Target, the ribosomal processing cysteine protease Prp from Entomoplasmatales: MILAKIFKTNNEIISFNISGHAESNKFGEDLVCAAVTGIINGALNALDLKFGNNLELIVKKNEIVINVKENNNLIQELLEFLMIQLETISIQYPKNFKIEGMI

Starting nanobody: QVQLVESGGGMVQPGGSLRLSCAASGFSLENYFASWVRRAPGKGPEWVSTIGMSGVPTSYADSVKGRFTISRDNAKNTLYLQMNSLKPEDTALYYCATGNSAGEDGFEHWGQGTQVTVSS

This is the structural model for those sequences.
Amino acid sequence: MILAKIFKTNNEIISFNISGHAESNKFGEDLVCAAVTGIINGALNALDLKFGNNLELIVKKNEIVINVKENNNLIQELLEFLMIQLETISIQYPKNFKIEGMI
Amino acid sequence: QVQLVESGGGMVQPGGSLRLSCAASGFSLENYFASWVRRAPGKGPEWVSTIGMSGVPTSYADSVKGRFTISRDNAKNTLYLQMNSLKPEDTALYYCATGNSAGEDGFEHWGQGTQVTVSS
């Protein structure tokens, strides 16, 4: 199961923490994991290219962290875009992918 | 104190409309998936609809698709359910629920319910 934690302050997204992996080979579970991984990897590449100096991007074995160092409106739009893409999968497959809003 | 309070229920004729509200207090609704669940007389709970934290992605039970619309206003800390084209089988006690996840397993907060009665 994959877990995404989204940290907000004053209605602004300041961090994403994505952890976990697919443990089970149940039907359809590999597809959900692939969809989430594809979205996150694409977002990492785009965020790094466009705003790498404004962000801290951490990629570990079972954990990806996106931290906002110097925020701006364009970064918030991109992070909201990422949040909505992830939410779209989570609402359809809540047993395979969870999102938690953190304060 | 963490609370969810539903309102807007009542008696309505078939084909009518109602708008339910769910006001959250003691916590910020914007950090949770939010759902409507209903319990008809003599039946167990039936999931109705779920909305994402952003307010954009929604999901509905087949029995209500096209008739019900879930929405949220995070600035007002409130969840809504617009119910149109109501049928007698929609008669139930309607609860709002919130949780970390869109699934029933993740619901942490529940309201007391508001009664909706659809009859001639």
């Amino acid at each position: 199961m994959i877990l995404a934690k989204i940290f907000k302050t004053n209605n602004e997204i300041i961090s994403f923490n994505i952890s976990g992996h697919a443990e089970s080979n149940k039907f359809g579970e590999d597809l959900v994991c692939a969809a989430v991984t594809g979205i996150i990897n694409g977002a990492l590449n785009a965020l790094d290219l466009k705003f790498g100096n404004n962000l801290e991007l951490i990629v570990k074995k079972n954990e990806i962290v996106i931290n906002v160092k110097e925020n701006n409106n364009l970064i918030q739009e991109l992070l909201e875009f990422l949040m909505i893409q992830l939410e779209t999968i989570s609402i359809q497959y809540p047993k395979n992918f969870k999102i938690e809003g953190m304060i | 104190q963490v609370q969810l309070v539903e309102s807007g229920g009542g008696m309505v004729q078939p084909g009518g409309s109602l708008r339910l509200s769910c006001a959250a207090s003691g916590f910020s609704l914007e950090n949770y998936f939010a759902s409507w669940v209903r319990r008809a007389p003599g039946k167990g709970p039936e999931w109705v609809s779920t909305i994402g934290m952003s307010g954009v992605p929604t999901s509905y039970a087949d029995s209500v698709k096209g008739r019900f619309t879930i929405s949220r206003d995070n600035a007002k800390n409130t969840l809504y359910l617009q119910m149109n084209s109501l049928k007698p089988e929609d008669t139930a006690l309607y609860y709002c629920a919130t949780g970390n996840s869109a699934g029933e397993d993740g619901f942490e907060h529940w309201g007391q319910g508001t009664q909706v009665t659809v009859s001639s």

The site spans a helix and a neighbouring strand of the target. CDR2 lies against the helix at target Ile84, Glu87, Thr88 and Ile91, while CDR1 and CDR3 meet the strand from target Lys98 to Gly101. Numbering is sequential along each chain, and residues belong to the nanobody unless marked as the target's. Structures and outcomes alike are computed, not measured: each effect comes from comparing predicted interfaces. Each mutant is built on and compared with the current lead, initially the starting nanobody.

Gly52 to Tyr with Ser101 to Thr underperforms badly in silico. Gly52 in CDR2 only grazes target Glu87 and Ile91, and Ser101 in CDR3 rests on target Lys98. The mutant has no reliable placement on the target. A ring at position 52 may not fit so close to the helix, though the two mutations cannot be separated.

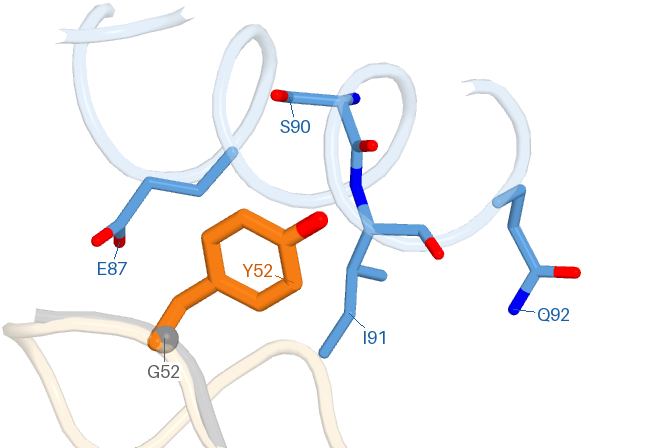
Gly52 to Tyr laid onto the earlier pose near target Glu87, Ser90, Ile91 and Gln92, with the old residue gray, the new orange and the target's residues blue. Dashes in these pictures mark polar contacts in a single prediction; some don't hold up in repeat predictions, and the text doesn't count them.

With Pro57 to Tyr and Gly103 to Trp, predicted affinity falls steeply. Pro57 in CDR2 sits against target Glu87, Thr88 and Ile91, and Gly103 in CDR3 brushes target Pro94. No dependable complex emerges, perhaps because large aromatic groups crowd these spots, or because replacing proline and glycine reshapes the loops.

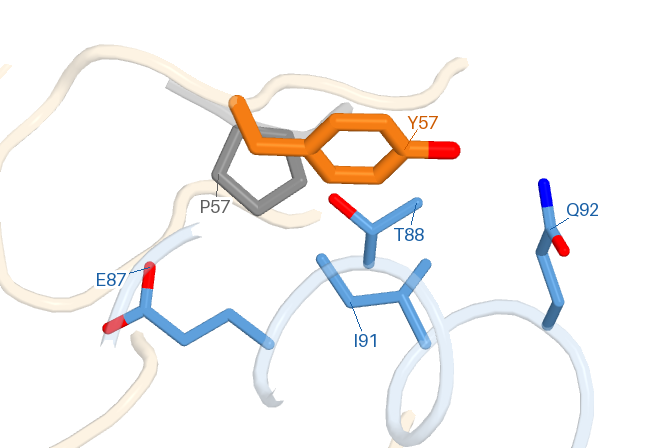
Pro57 to Tyr beside target Glu87, Thr88, Ile91 and Gln92.

Gly103 to Asp with Gly106 to Asp makes the modelled interaction much stronger. The two CDR3 glycines offered the target almost nothing. Asp103 now forms salt bridges with target Lys95 and Lys98, and Asp106 also pairs with that Lys98. The unchanged Asp105 gains a bridge to target Lys95, and Met53 reaches target Glu100, although Asn31 leaves target Ile103. Matching an acidic loop to two lysines is the likely benefit. This mutant becomes the current lead.

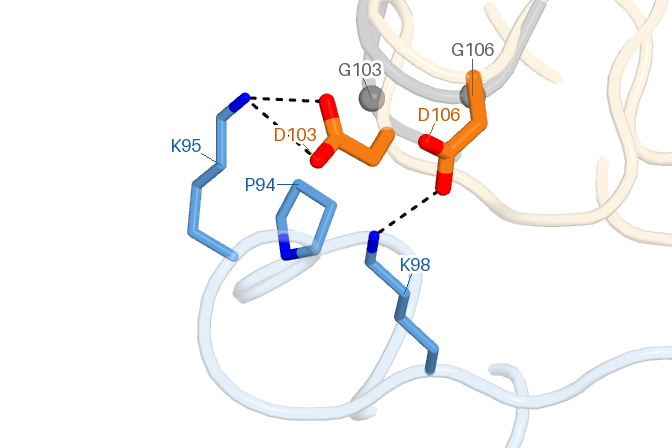
Gly103 to Asp and Gly106 to Asp with target Pro94, Lys95 and Lys98.

For Asn31 to Asp with Phe33 to Trp, predicted affinity falls sharply. In the current lead these CDR1 residues meet the strand, Asn31 at target Gly101 and Phe33 at target Ile99. The mutant cannot be placed with confidence. The larger indole may not fit, or the added charge may be unwelcome beside the target backbone.

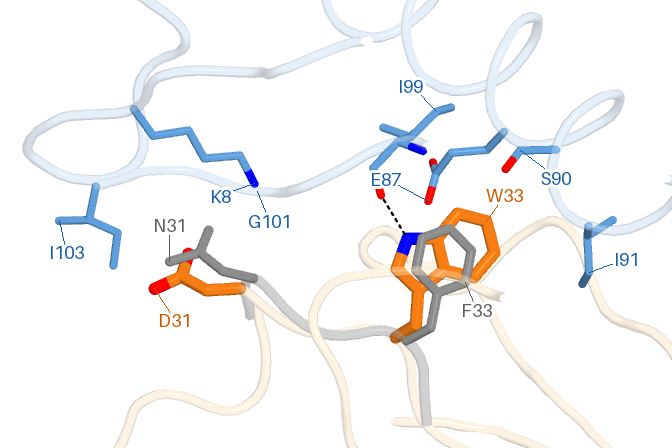
Asn31 to Asp and Phe33 to Trp among target Lys8, Glu87, Ile99 and Gly101.

Phe33 to Tyr with Ser101 to Ile underperforms by a wide margin in silico. Tyr33 keeps the contact with target Ile99 and adds target Glu87 and Ile91, while Ile101 lies on target Lys98 as the serine did. Nearby, however, Asn31 loses its packing against target Gly101, and Met53 comes off target Ile99 and Glu100. The extra helix contact seems to cost the hold on the strand.

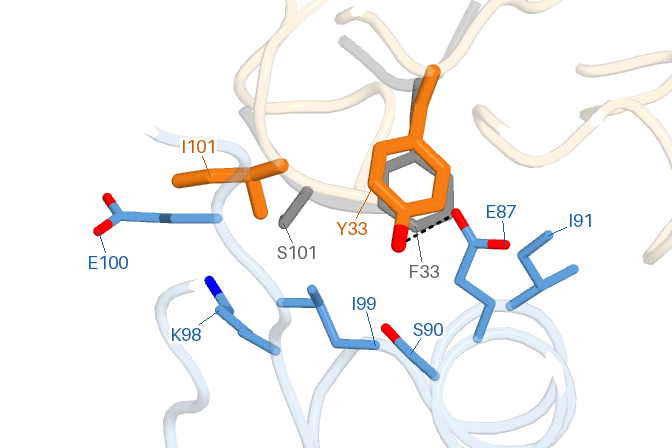
Phe33 to Tyr and Ser101 to Ile with target Glu87, Ile91, Lys98 and Ile99.

Combining Phe33 to Gly and Ile51 to Phe leaves the modelled interaction far weaker. Glycine removes the ring that covered target Ile99, and Ile51 in CDR2 had only a glancing contact with target Ile91. Lost hydrophobic packing is a plausible cause, but there is no trustworthy pose to inspect.

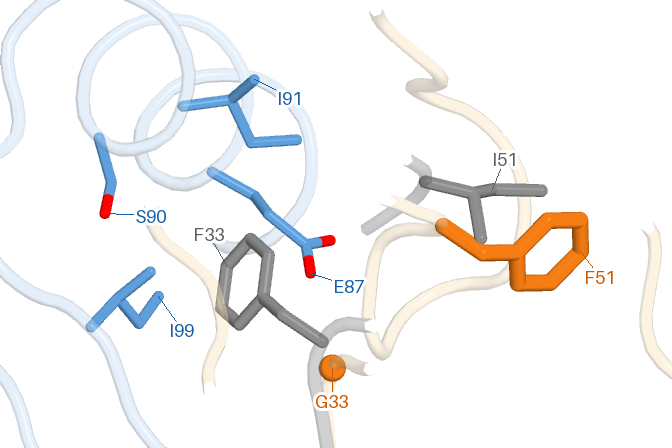
Phe33 to Gly and Ile51 to Phe near target Glu87, Ser90, Ile91 and Ile99.

Ser54 to Asn with Asp106 to Leu brings a large fall in predicted affinity. Ser54 in CDR2 hydrogen-bonds to target Glu87 through both backbone and hydroxyl, and Asp106 pairs with target Lys98. The mutant finds no settled position. Leucine cannot form the salt bridge, and asparagine may be too long to copy the serine's geometry.

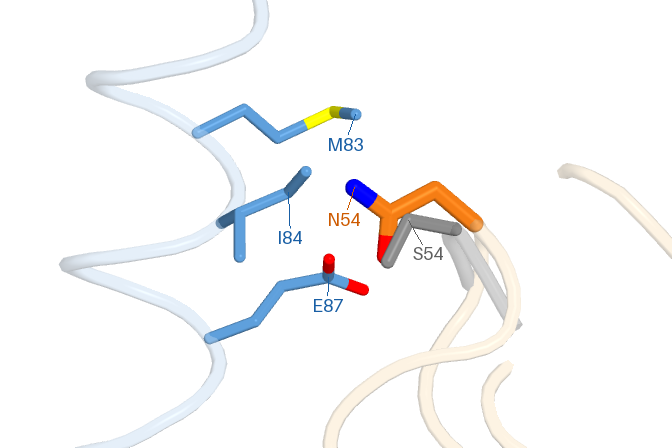
Ser54 to Asn laid onto the earlier pose beside target Met83, Ile84 and Glu87.

The mutant carrying Phe33 to Arg and Gly52 to Glu underperforms heavily in silico. Its binding mode is unresolved. In the geometry of the current lead, it would put a positive charge against hydrophobic target Ile99 and a carboxylate next to target Glu87, both probably poor matches.

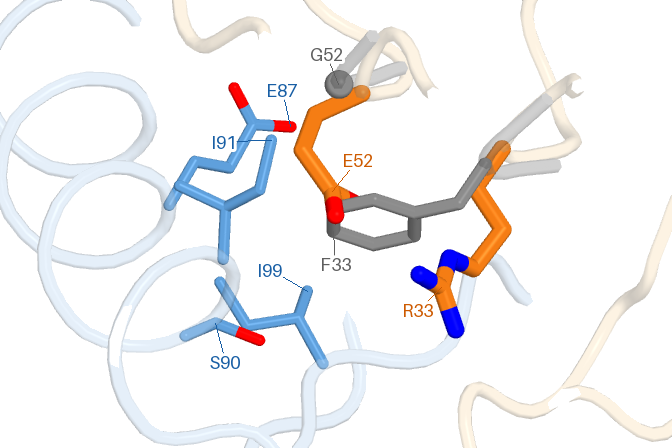
Phe33 to Arg and Gly52 to Glu with target Glu87, Ser90, Ile91 and Ile99.

Phe33 to Tyr with Gly52 to Asn makes the modelled interaction much weaker. Both add polar atoms where the current lead approaches target Glu87, Ile91 and Ile99, and no reliable complex results. Tyr33 allowed a defined pose earlier, so suspicion for losing it falls on Asn52 or on the combination.

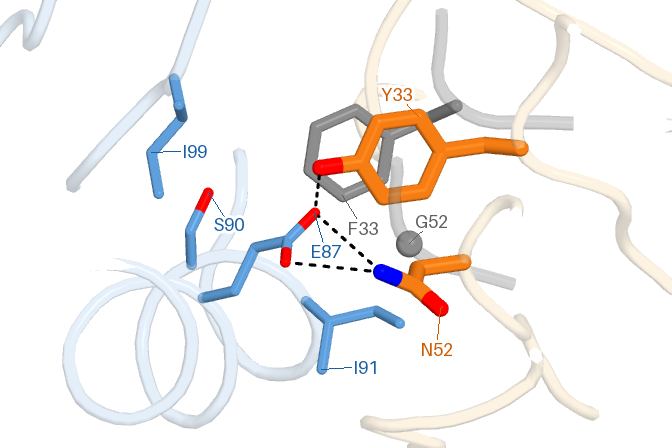
Phe33 to Tyr and Gly52 to Asn near target Glu87, Ser90, Ile91 and Ile99.

With Asn31 to Tyr and Asp103 to Ser, predicted affinity falls. Tyr31 trades the contact with target Gly101 for target Lys8 and Ile103. Ser103 merely skims target Pro94, giving up the aspartate's salt bridges to target Lys95 and Lys98. The new aromatic packing apparently does not make up for the lost charge pairing.

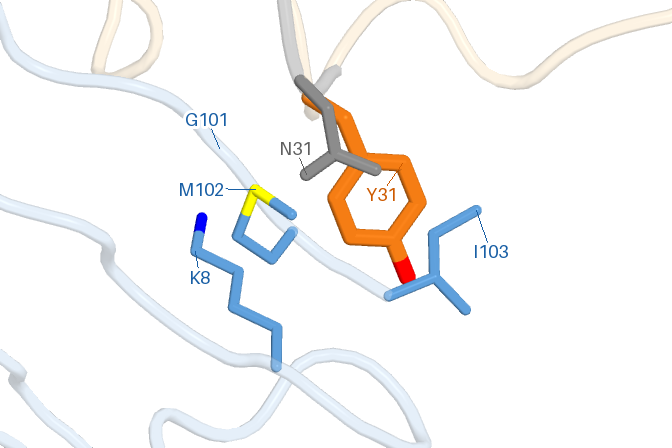
Asn31 to Tyr beside target Lys8, Gly101, Met102 and Ile103.

Gly52 to Phe with Ser54 to Tyr underperforms severely in silico. Two small CDR2 residues facing target Glu87 become large rings, and the nanobody has no convincing placement. Crowding at the helix and loss of the serine's short hydrogen-bonding side chain could both contribute.

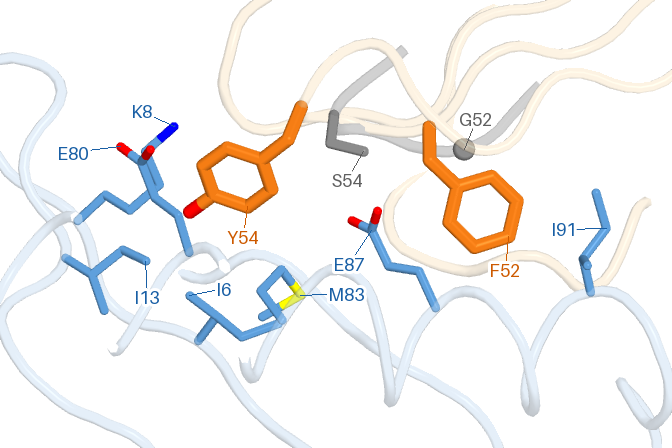
Gly52 to Phe and Ser54 to Tyr among target residues including Met83, Glu87 and Ile91.

For Gly52 to Ala with Asn100 to Gln, predicted affinity rises. The methyl of Ala52 settles against target Glu87, which glycine hardly reached. Gln100 in CDR3 lies against target Glu100, as the asparagine did. The visible gain suggests that a methyl fills a gap too small for the larger residues tried there, but the glutamine may also help. Both mutations pass into the current lead.

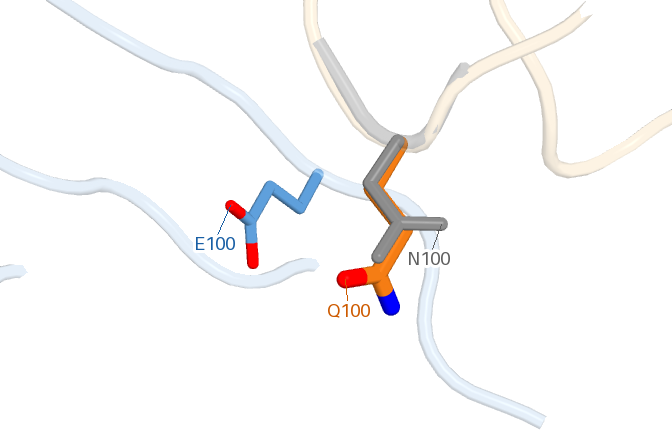
Asn100 to Gln next to target Glu100.

Asn31 to Phe with Ser101 to Thr leaves predicted affinity essentially unchanged. Phe31 keeps target Gly101 and adds target Lys8, Met102 and Ile103. Thr101 touches target Glu100 as well as Lys98, while Asp103 stops packing against that lysine. The broader contact brings no net benefit, for reasons the structure does not make clear, and neither mutation is kept.

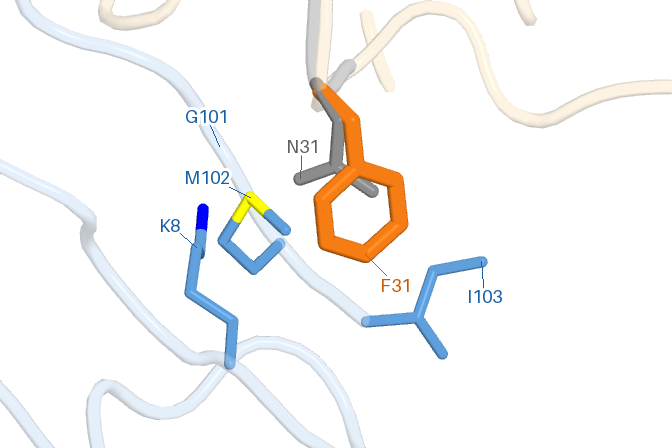
Asn31 to Phe with target Lys8, Gly101, Met102 and Ile103.

With Met53 to Gln and Asp105 to Thr, the modelled interaction gets far weaker. Met53 in CDR2 spans helix and strand, hydrogen-bonding through its backbone to target Glu87 and lying against target Glu87, Ile99, Glu100 and Gly101. Gln53 makes only faint contact there, and Thr105 loses the salt bridge to target Lys95. Position 53 may need a nonpolar side chain, though the missing charge could matter as much.

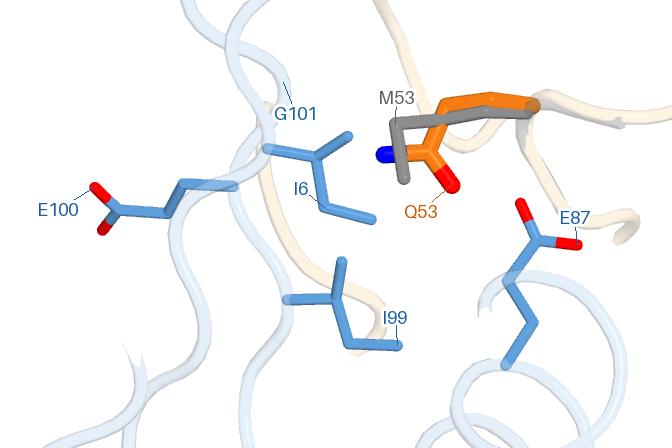
Met53 to Gln near target Ile6, Glu87, Ile99, Glu100 and Gly101.

Phe33 to Leu with Ala52 to Val greatly underperforms in silico. The current lead sets Phe33 on target Ile99 and Ala52 on target Glu87, whereas the mutant's position is uncertain. Branched valine may already exceed the room at 52, and leucine may fill the ring's space poorly.

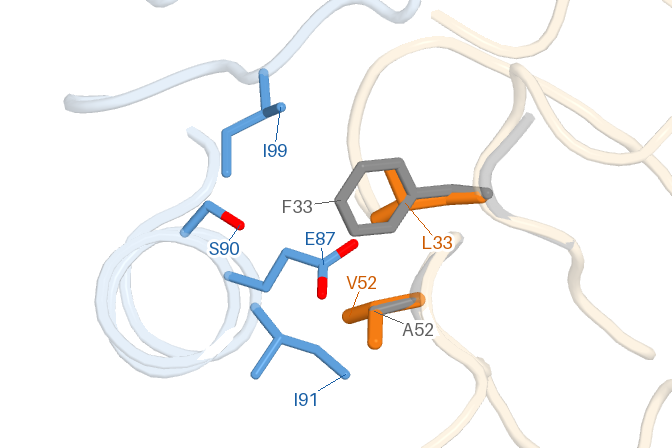
Phe33 to Leu and Ala52 to Val beside target Glu87, Ser90, Ile91 and Ile99.

Met53 to Leu with Pro57 to Val outperforms the current lead in silico. Leu53 touches less of the target than methionine, but keeps the backbone hydrogen bond to target Glu87 and the packing on target Ile99 and Glu100. Val57 covers the same helix residues as proline. In CDR1, Glu30 gains a salt bridge to target Lys8, and Asn31 hydrogen-bonds to the backbone of target Gly101 and Met102. Meanwhile Thr50 and Ala102 leave target Ile91, and Ser101 leaves target Lys98. A small shift in seating that favors CDR1 may explain the gain. This mutant becomes the current lead.

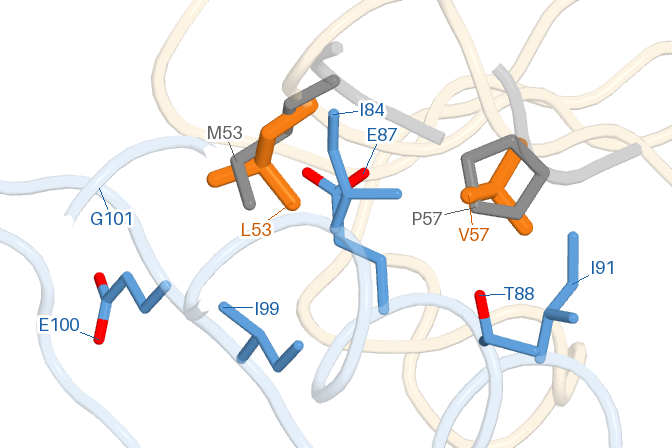
Met53 to Leu and Pro57 to Val with target Glu87, Thr88, Ile91, Ile99 and Glu100.

On changing Ala52 to Ser and Gln100 to Val, predicted affinity falls a long way. Ser52 adds a hydrogen bond to target Glu87. Val100 still touches target Glu100 but loses the glutamine's hydrogen bond to it, and its backbone pairs with target Gly101 instead of Ile99. Glu30 loses its salt bridge and Asn31 its hydrogen bonds, although some packing returns on target Ile91 and Lys98. Altered pairing along the strand may be displacing CDR1.

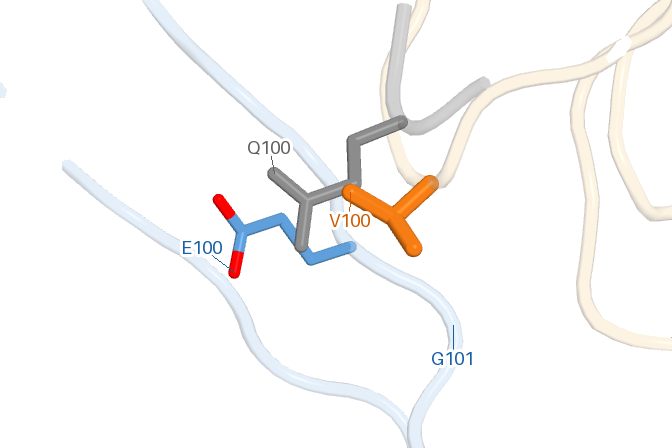
Gln100 to Val near target Glu100 and Gly101, with the old binder laid onto the new pose.

Gln100 to Phe with Asp106 to Leu makes the modelled interaction much weaker. Phe100 keeps the backbone bond to target Ile99, but its ring cannot replace the hydrogen bond to target Glu100. Leu106 scarcely reaches target Lys98, the aspartate's partner. The bridges from Glu30 to target Lys8 and Asp103 to target Lys95 also go, as does the bond from Asn31 to target Met102. Added packing by Phe33 and Thr50 on target Ile91 appears to be poor compensation.

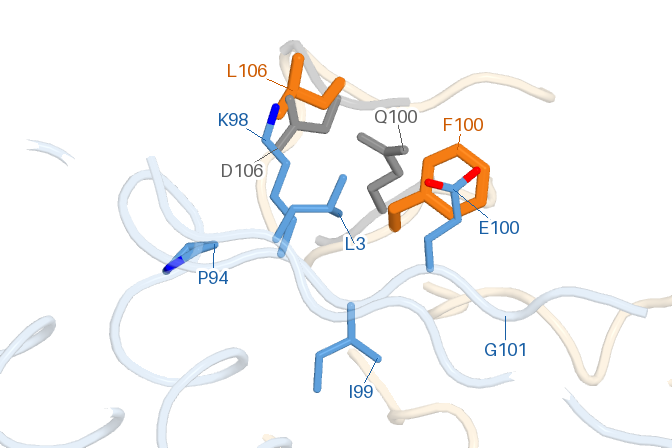
Gln100 to Phe and Asp106 to Leu among target Leu3, Lys98, Ile99 and Glu100.

Phe33 to Tyr with Asp106 to Gly underperforms sharply in silico. Tyr33 stays on target Ile99 and adds hydrogen bonds to its backbone and to target Ser90, while Gly106 gives up target Lys98. Ser101 and Ala102 regain some packing, but the polar links from Glu30 to target Lys8, Asn31 to target Met102 and Gln100 to target Ile99 disappear. The missing charge, a hydroxyl that disturbs strand pairing, or both could be responsible.

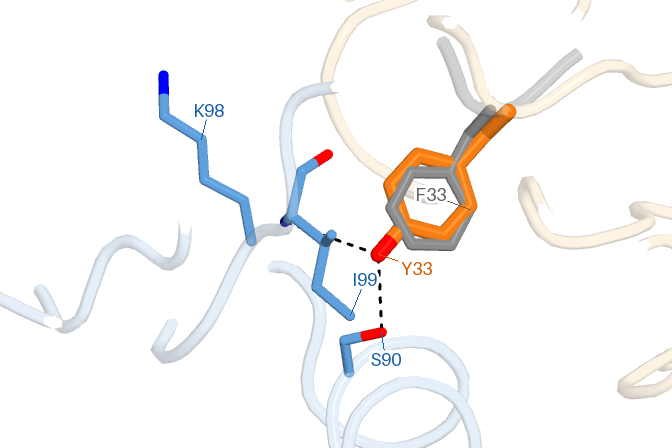
Phe33 to Tyr beside target Ser90, Lys98 and Ile99.

The best design overall is the current lead: QVQLVESGGGMVQPGGSLRLSCAASGFSLENYFASWVRRAPGKGPEWVSTIALSGVVTSYADSVKGRFTISRDNAKNTLYLQMNSLKPEDTALYYCATGQSADEDDFEHWGQGTQVTVSS

It carries Gly52 to Ala, Met53 to Leu, Pro57 to Val, Asn100 to Gln, Gly103 to Asp and Gly106 to Asp. It far outperforms the starting nanobody in silico, and its interface is predicted with confidence.

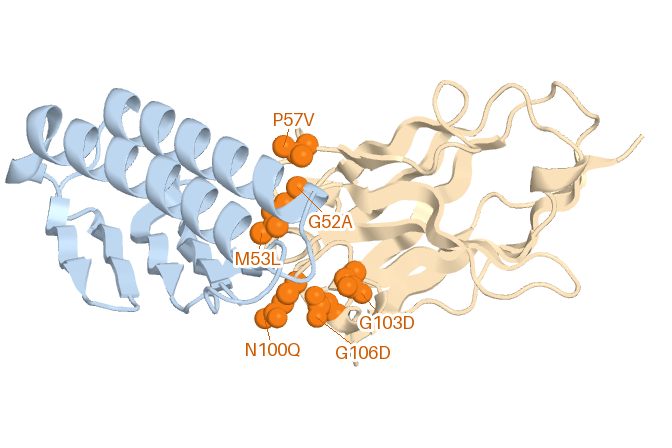
The whole final complex, with the target pale blue, the nanobody pale orange and side chains that differ from the start as orange spheres.

Because the mutations come in pairs, preferences at single positions remain inferences. The predictions most clearly favor an acidic CDR3, with Asp103, Asp105 and Asp106 facing target Lys95 and Lys98. Along the strand they favor hydrogen-bonding amides, Gln100 at target Ile99 and Glu100 and Asn31 at the backbone of target Gly101 and Met102, although phenylalanine appears tolerable at 31. Glu30 adds a salt bridge to target Lys8.

In the centre, the predictions favor nonpolar Phe33 and Leu53 over target Ile99. Against the helix they favor compact side chains: Ala52 and hydrogen-bonding Ser54 at target Glu87, with Val56, Val57 and Ser59 covering target Ile84, Thr88 and Ile91. They weigh against removing any of those CDR3 aspartates, replacing Phe33, exceeding alanine's size at 52, making 53 polar or 100 hydrophobic, and adding aromatic bulk to CDR2.